Engineer: The target is a calponin-homology (CH) domain-containing protein from Hexacorallia.

Target sequence: MTDSLPTTQNTKLKIGAKWDDEVVSDVCAWITKMTGDSLAHGDQDEFAKSLKTGTTLCKLANAIQPGVIKKPHLNPGKMGFKMMENIGWFVNFIKSYGVQEEYIFVTVDLYEKRNVWGVVLALRALKDKVAEKSG

Starting minibinder: NNAEEEFPEAVFGPKFENLSEEEKELVLRFLRKLRRKGYRILVVLAQHDEEDGSLFVHVVYRDKEGRKEQVLLDYEGLIKAISQ

Modelled complex:
């Protein structure tokens, strides 16, 4: 499956819906493979809830580049600050890893569910960047 | 409220109104400092942490080059940021 840029391949997605179940399932399967964590993704809310603590995202970053996030909060409980730190560290990682600026999200896109589809696209861009660098 | 009037371009999180007037003023002082640097405020999430009640602040803004940036501060960080 080749990458789709929002402007070139998403003409048919623009017609039907912003949420593409096949893209989400592919991204979630990849994250599960990399981290061992299960992700609920029956809809946008379930997907966002699965990632809200940022623990899986930190594990993903460290699976891609060992030690890149030195002290992830793997047990943040309900501390929003710790969750947002986790997410922010992940965002910084994908920037430095080479994910294109148009796919970089901000913490509230996930934490407040302000742009969950944008988070999915960032994760797909990361997946593609990882494949590119290993090939 | 006064924060939304002073920063009409920004979206404030729903729990901002739960802050004390002193806490709201600290957040506003930080936002004014960012605006004085030429930054455009986009999102302000400021609330008490559910676990321990401590204040945290997350601001998304555009810098002078138009790049979208973000900052996350706890109370101590907010005080330091205002003091500089």
């Amino acid at each position: 499956m080749t990458d789709s840029l929002p402007t070139t391949q998403n003409t048919k997605l623009k017609i039907g819906a912003k949420w593409d179940d096949e893209v989400v399932s592919d991204v979630c399967a990849w994250i599960t493979k990399m981290t061992g964590d299960s992700l609920a993704h029956g809809d946008q809310d379930e997907f966002a809830k699965s990632l809200k603590t940022g623990t899986t995202l930190c594990k993903l970053a460290n699976a891609i580049q060992p030690g890149v996030i030195k002290k992830p909060h793997l047990n943040p409980g309900k501390m929003g600050f710790k969750m947002m730190e986790n997410i922010g560290w992940f965002v910084n990682f994908i920037k430095s890893y080479g994910v294109q600026e148009e796919y970089i999200f901000v913490t509230v896109d996930l934490y407040e569910k302000r742009n969950v589809w944008g988070v999915v696209l960032a994760l797909r861009a990361l997946k593609d960047k990882v494949a590119e660098k290993s090939g | 409220n006064n924060a939304e009037e002073e920063f009409p371009e920004a979206v404030f999180g729903p729990k901002f109104e739960n802050l004390s007037e002193e806490e709201k003023e600290l957040v506003l002082r930080f936002l004014r400092k960012l605006r004085r640097k030429g930054y455009r405020i986009l999102v302000v999430l400021a609330q008490h942490d559910e676990e321990d009640g401590s204040l945290f602040v997350h601001v998304v803004y555009r810098d002078k080059e138009g790049r979208k940036e973000q900052v996350l501060l706890d109370y101590e960080g907010l005080i330091k940021a205002i003091s500089q």

All structures and binding outcomes here are computed predictions, and none is an experimental measurement.

What does Q70K, on the binder's fourth strand, do?

Analyst: Computed binding goes down sharply. Q70 lies against the target's V106 and hydrogen-bonds to T107, including its backbone. With lysine, the complex has no reliable predicted arrangement. Lysine's side chain can donate hydrogen bonds but cannot accept them, so it may be unable to stand in for the amide.

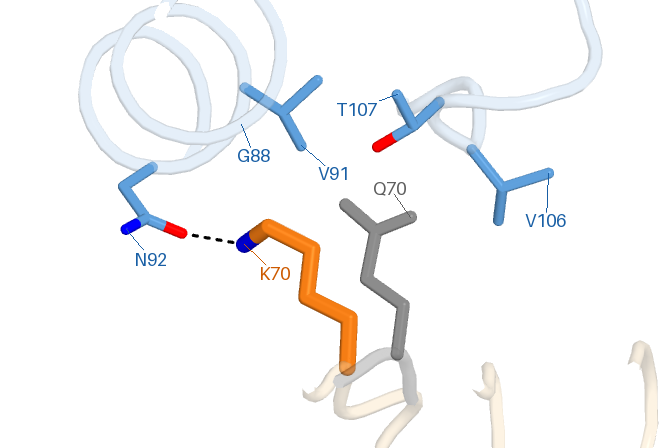
Q70K near the target's V106 and T107, with the old side chain gray, the new one orange and target residues blue. These views use one predicted model apiece and draw its polar contacts as dashes; the description keeps to bonds found in a majority of the models.

Engineer: And V60Y, on the third strand?

Analyst: It brings a large drop in computed binding. The binder's V60 makes a nonpolar contact with the target's V106, while the tyrosine mutant cannot be placed on the target with confidence. The ring is probably too bulky for this spot.

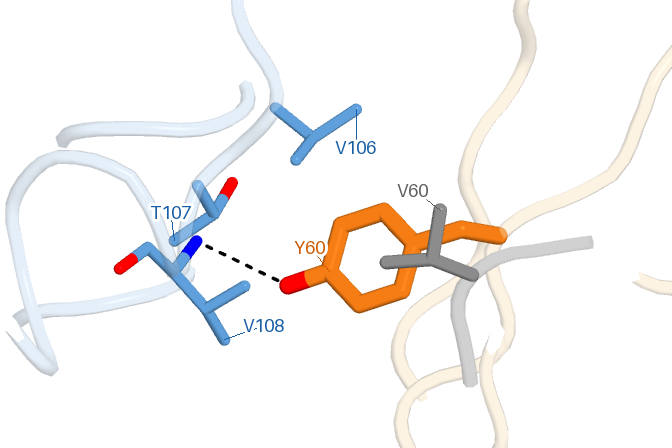
V60Y beside the target's V106, T107 and V108.

Engineer: What about reversing a loop charge with D52R?

Analyst: Computed binding holds about level, so the parent stays. D52 only grazes the target's M79, and arginine rests against it more fully. Neither that contact nor the sign of the charge seems to matter much here.

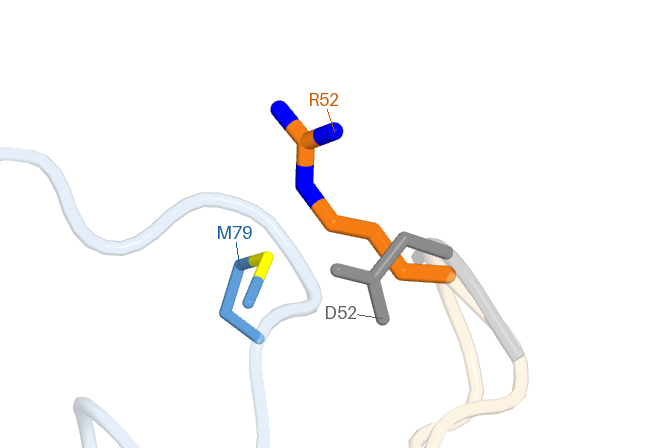
D52R next to the target's M79.

Engineer: How does Q70I fare?

Analyst: Computed binding goes far down. Isoleucine keeps the contact with the target's V106 and reaches V91, but gives up the hydrogen bonds to T107. Together with the lysine result, this suggests that the position needs a suitable polar partner for T107, which extra nonpolar contact cannot replace.

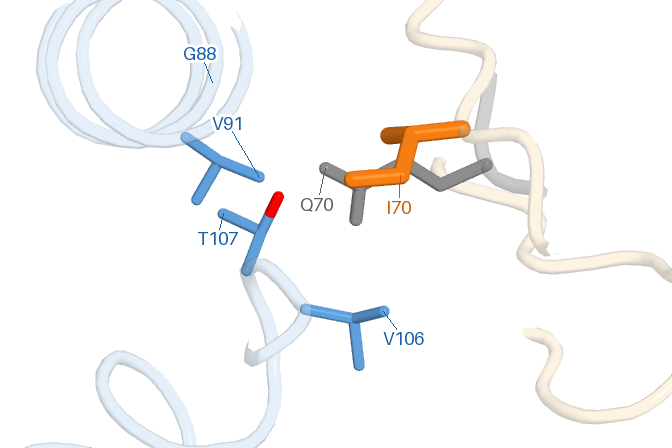
Q70I among the target's V91, V106 and T107.

Engineer: What happens with V60L?

Analyst: There is a steep fall in computed binding. Leucine touches the target's V106 just as valine does, but the binder's K68 loses its own contact with V106. Both larger side chains do poorly at position 60, so space is probably tight. Valine's branching close to the backbone also suits a strand.

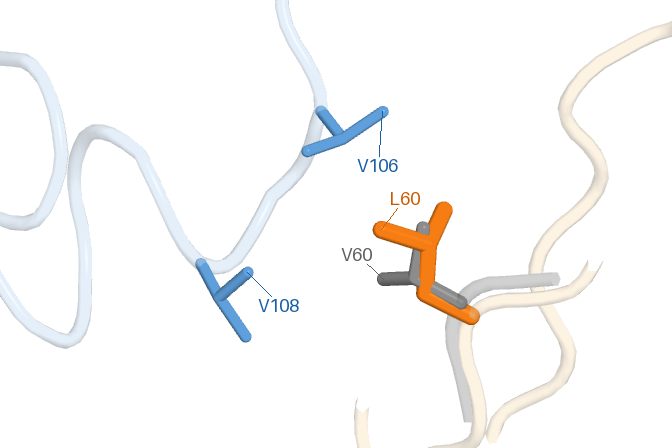
V60L with the target's V106 and V108.

Engineer: And E51N, in the binder's loop?

Analyst: Computed binding goes down. E51 hydrogen-bonds to the backbone of the target's K78 and lies along K78 and M79. Asparagine retains only M79, and the binder's F56 also comes away from the target's G80. The shorter, neutral side chain seems unable to hold this target loop as glutamate does.

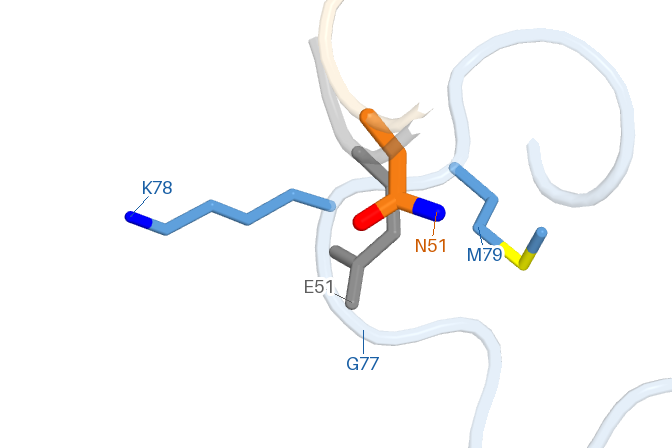
E51N alongside the target's G77, K78 and M79.

Engineer: What comes of D74N, on the fourth strand?

Analyst: Computed binding goes up, and this mutant becomes the parent. Aspartate and asparagine both sit against the target's F81, so the contacts alone do not explain the gain. Plausibly, a neutral amide costs less than a charged carboxylate to shield from water beside an aromatic ring.

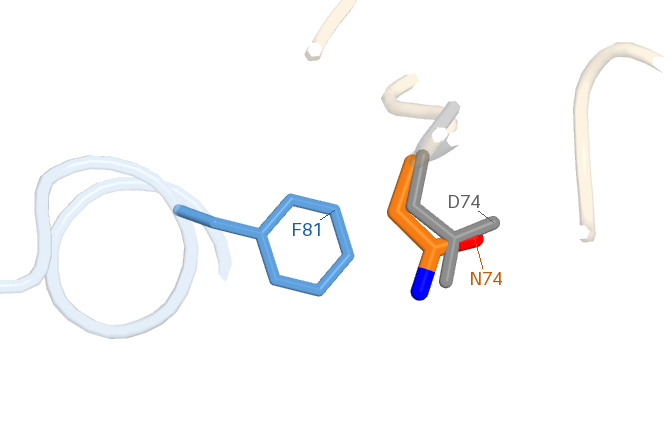
D74N against the target's F81.

Engineer: Then N74L, at the same position?

Analyst: It leaves computed binding essentially unchanged, and N74 is kept. Leucine also leans on the target's F81. Since a polar and a nonpolar neutral residue do about equally well, the earlier gain probably comes from removing the negative charge.

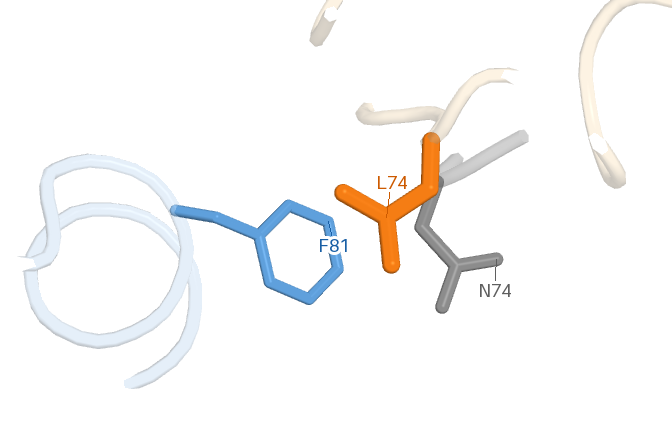
N74L beside the target's F81.

Engineer: How about D49N, on the second strand?

Analyst: Up goes computed binding, and the replacement is carried forward. Like aspartate, N49 touches the target's M79 and hydrogen-bonds to the backbone of G80 and F81. The difference appears next door: the binder's E50 and E51 gain backbone-to-backbone hydrogen bonds with the target's K78, and E50 settles against that residue. The amide may let the two loops fit together more closely.

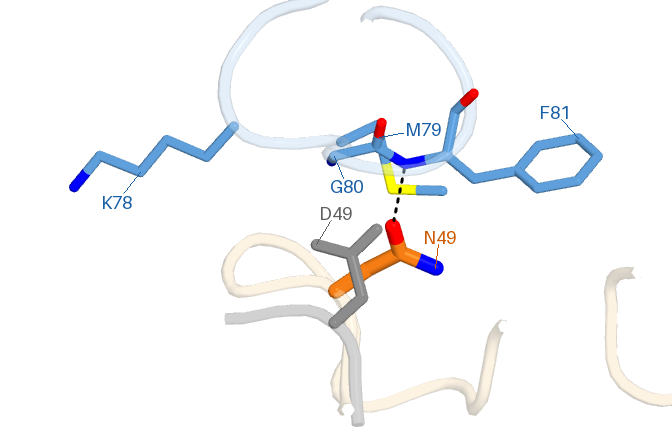
D49N with the target's K78, M79, G80 and F81.

Engineer: What does H58N do on the third strand?

Analyst: Computed binding hardly moves, so H58 stays. Histidine contacts the target's M84 and V108. Asparagine keeps M84, loses V108 and hydrogen-bonds to T107, which the binder's Q70 now also rests against. The gains and the loss appear to cancel.

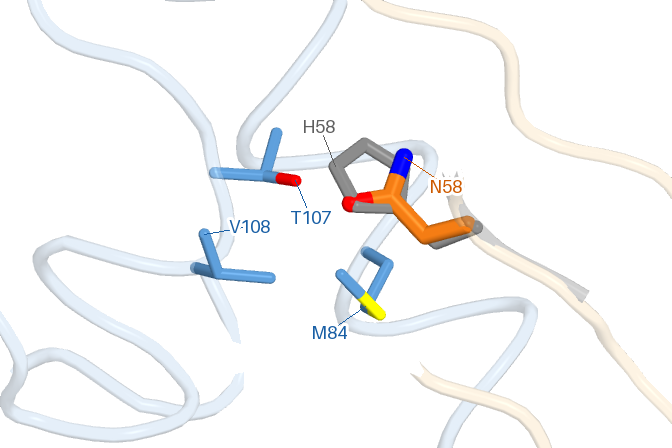
H58N among the target's M84, T107 and V108.

Engineer: And the loop replacement E50P?

Analyst: Computed binding goes down heavily. E50 lies against the target's K78, and their backbones are hydrogen-bonded. Proline only brushes K78, and the backbone pairing disappears for both it and the binder's E51. Proline has no backbone NH and restricts the chain's shape, either of which could disrupt the pairing.

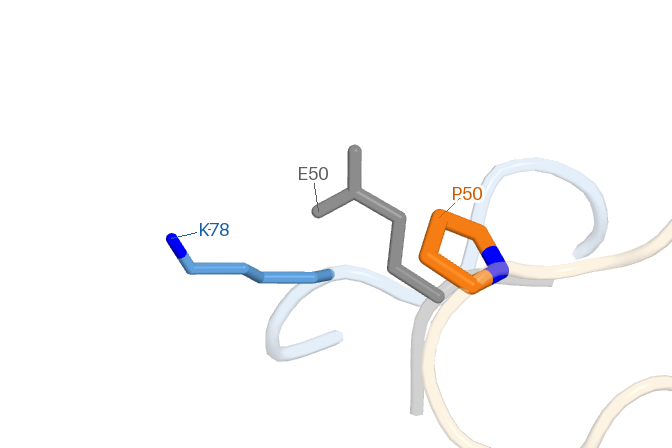
E50P next to the target's K78.

Engineer: What about H58Q?

Analyst: This time computed binding goes down. Like asparagine, glutamine keeps the target's M84 and trades V108 for a hydrogen bond to T107. However, the binder's E50 no longer rests on the target's K78, and E51 loses its backbone pairing there. The longer amide may shift the binder enough to loosen that loop.

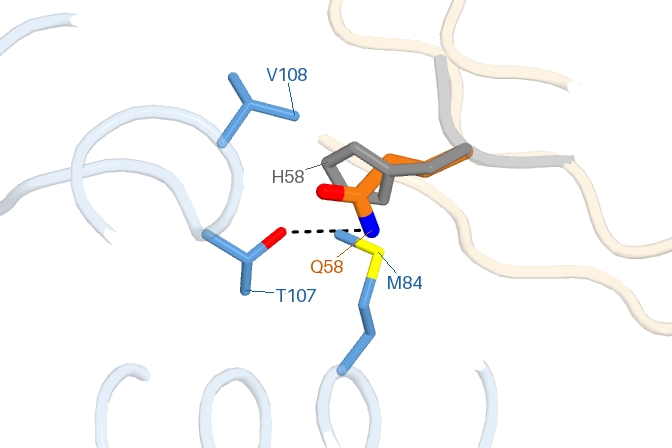
H58Q with the target's M84, T107 and V108.

Engineer: How does V43D, on the second strand, turn out?

Analyst: Computed binding goes up, making this the new parent. Valine is only just in touch with the target's V108 and R114, whereas aspartate forms a salt bridge with R114. The binder's H58 also gains contact with the target's T107. The likely benefit is that a little-used position now complements a nearby positive charge.

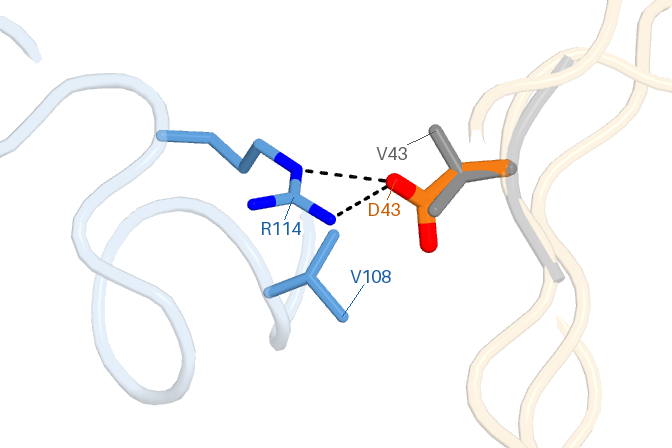
V43D near the target's V108 and R114.

Engineer: What is the effect of N49M?

Analyst: A large fall in computed binding. Methionine touches the target's G80 but loses M79 and the hydrogen bonds to the G80 and F81 backbone. The binder's E50 loses its backbone pairing with K78, and its L45 leaves the target's M84 and Y111. A new salt bridge from binder E69 to target K95 does not compensate. A short polar side chain at 49 seems to keep the whole binder aligned.

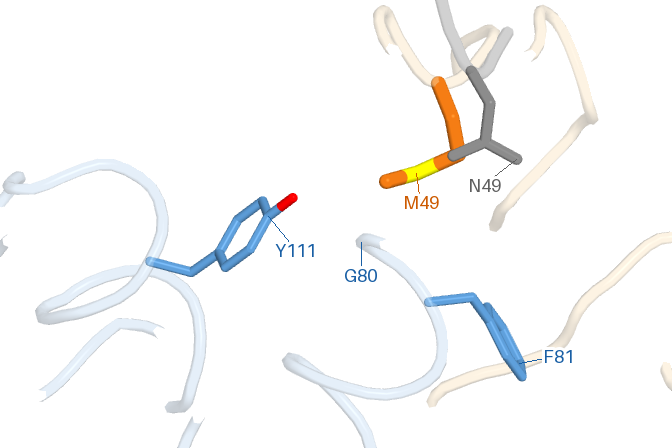
N49M near the target's G80, F81 and Y111, with the old binder laid onto the new pose.

Engineer: And Q70E?

Analyst: Computed binding is about the same, and Q70 remains. Glutamate preserves the contact with the target's V106 and the hydrogen bonds to T107, and also lies against T107. Unlike lysine and isoleucine, it shares glutamine's shape and has an oxygen that accepts hydrogen bonds, which is probably what this site needs.

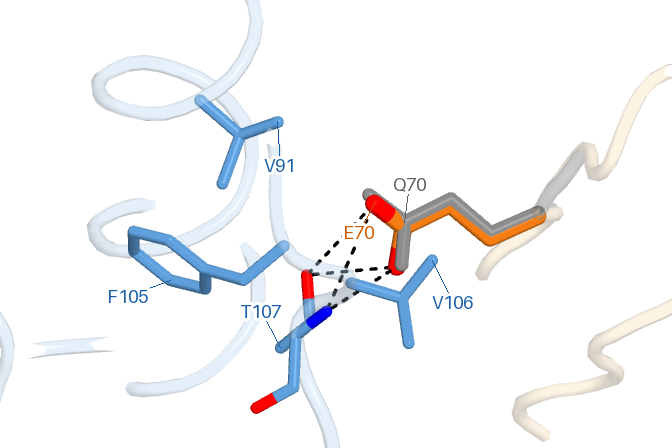
Q70E with the target's V91, F105, V106 and T107.

Engineer: What happens with L72Q, on the fourth strand?

Analyst: Computed binding goes down a long way. L72 nestles against F81, M84 and E85 on a target helix. Glutamine keeps F81 and M84 and adds a hydrogen bond to the F81 backbone, but loses E85. That bond apparently cannot repay the loss of leucine's fit on a largely nonpolar patch.

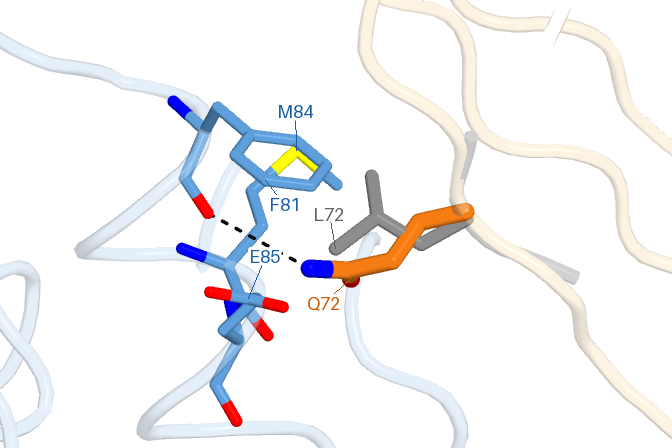
L72Q against the target's F81, M84 and E85.

Engineer: How does L72M compare with the parent?

Analyst: Here too, computed binding goes down steeply. Methionine reaches the same target residues as leucine, yet the binder's E50 and E51 lose their backbone pairing with the target's K78. Being nonpolar is evidently not enough. Methionine and glutamine are both longer and more flexible than leucine, so its compact, branched shape may be what seats the binder.

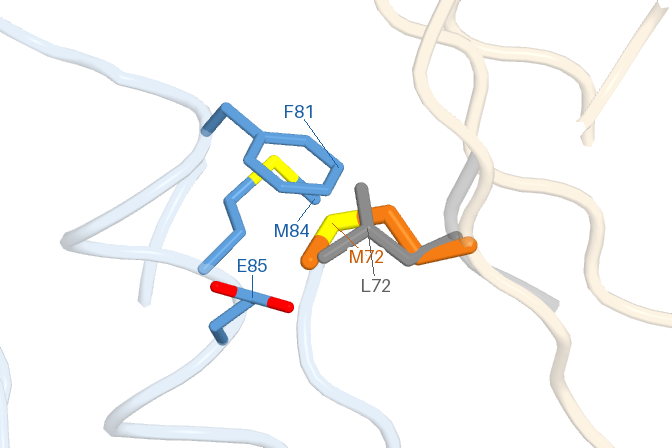
L72M beside the target's F81, M84 and E85.

Engineer: And D43E?

Analyst: It makes no real difference to computed binding, so D43 stays. Either acid forms the salt bridge with the target's R114, suggesting that charge matters more than length here.

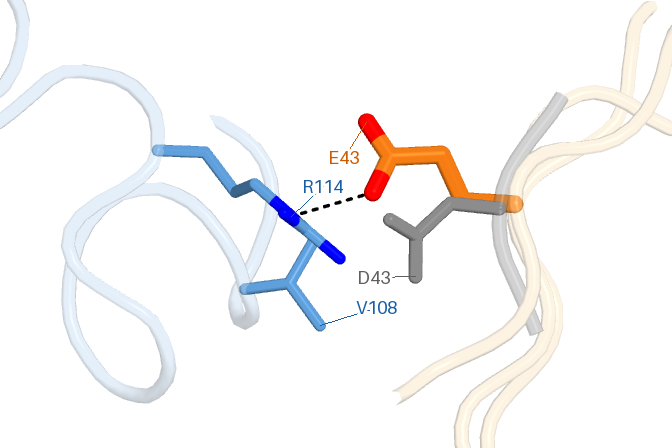
D43E near the target's V108 and R114.

Engineer: Which design is best overall?

Analyst: The one carrying V43D+D49N+D74N. Its computed binding is far above that of the start, and its interface is predicted with confidence.

Final sequence: NNAEEEFPEAVFGPKFENLSEEEKELVLRFLRKLRRKGYRILDVLAQHNEEDGSLFVHVVYRDKEGRKEQVLLNYEGLIKAISQ

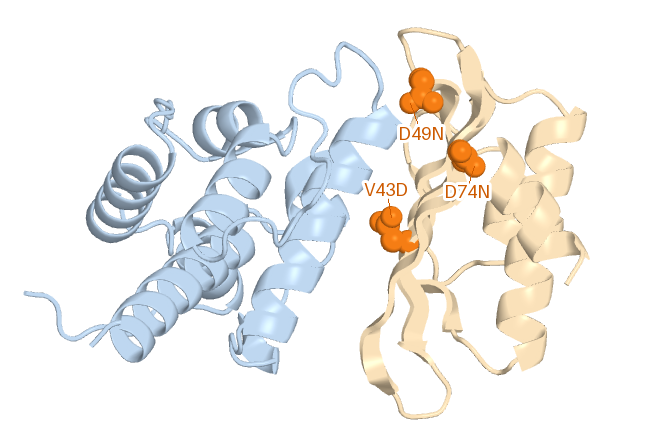
The whole final complex, with the target pale blue, the binder pale orange and the side chains that differ from the start as orange spheres.

Engineer: So what does this target want from a binder?

Analyst: The predictions favor a binder sheet that fits closely over the target's F81, M84 and V106, with polar anchors around them. At binder position 72 they favor leucine against F81 and M84, and at 60 a compact valine against V106. The binder's L45 and F56 also cover M84, though neither is varied. Position 74, beside F81, does best uncharged, and 58 suits histidine or asparagine better than glutamine.

Among the anchors, binder position 70 favors glutamine or glutamate for the target's T107, and 43 an acid for R114. Asparagine is preferred at 49, where it meets the G80 and F81 backbone. The binder's E50 and E51 pair with the K78 backbone, and several mutants that disturb this pairing have lower computed binding. Position 52 accepts either charge.

The replacements to avoid are larger residues at 60, lysine or isoleucine at 70, methionine at 49, proline at 50, asparagine at 51, and long, flexible substitutes for leucine at 72.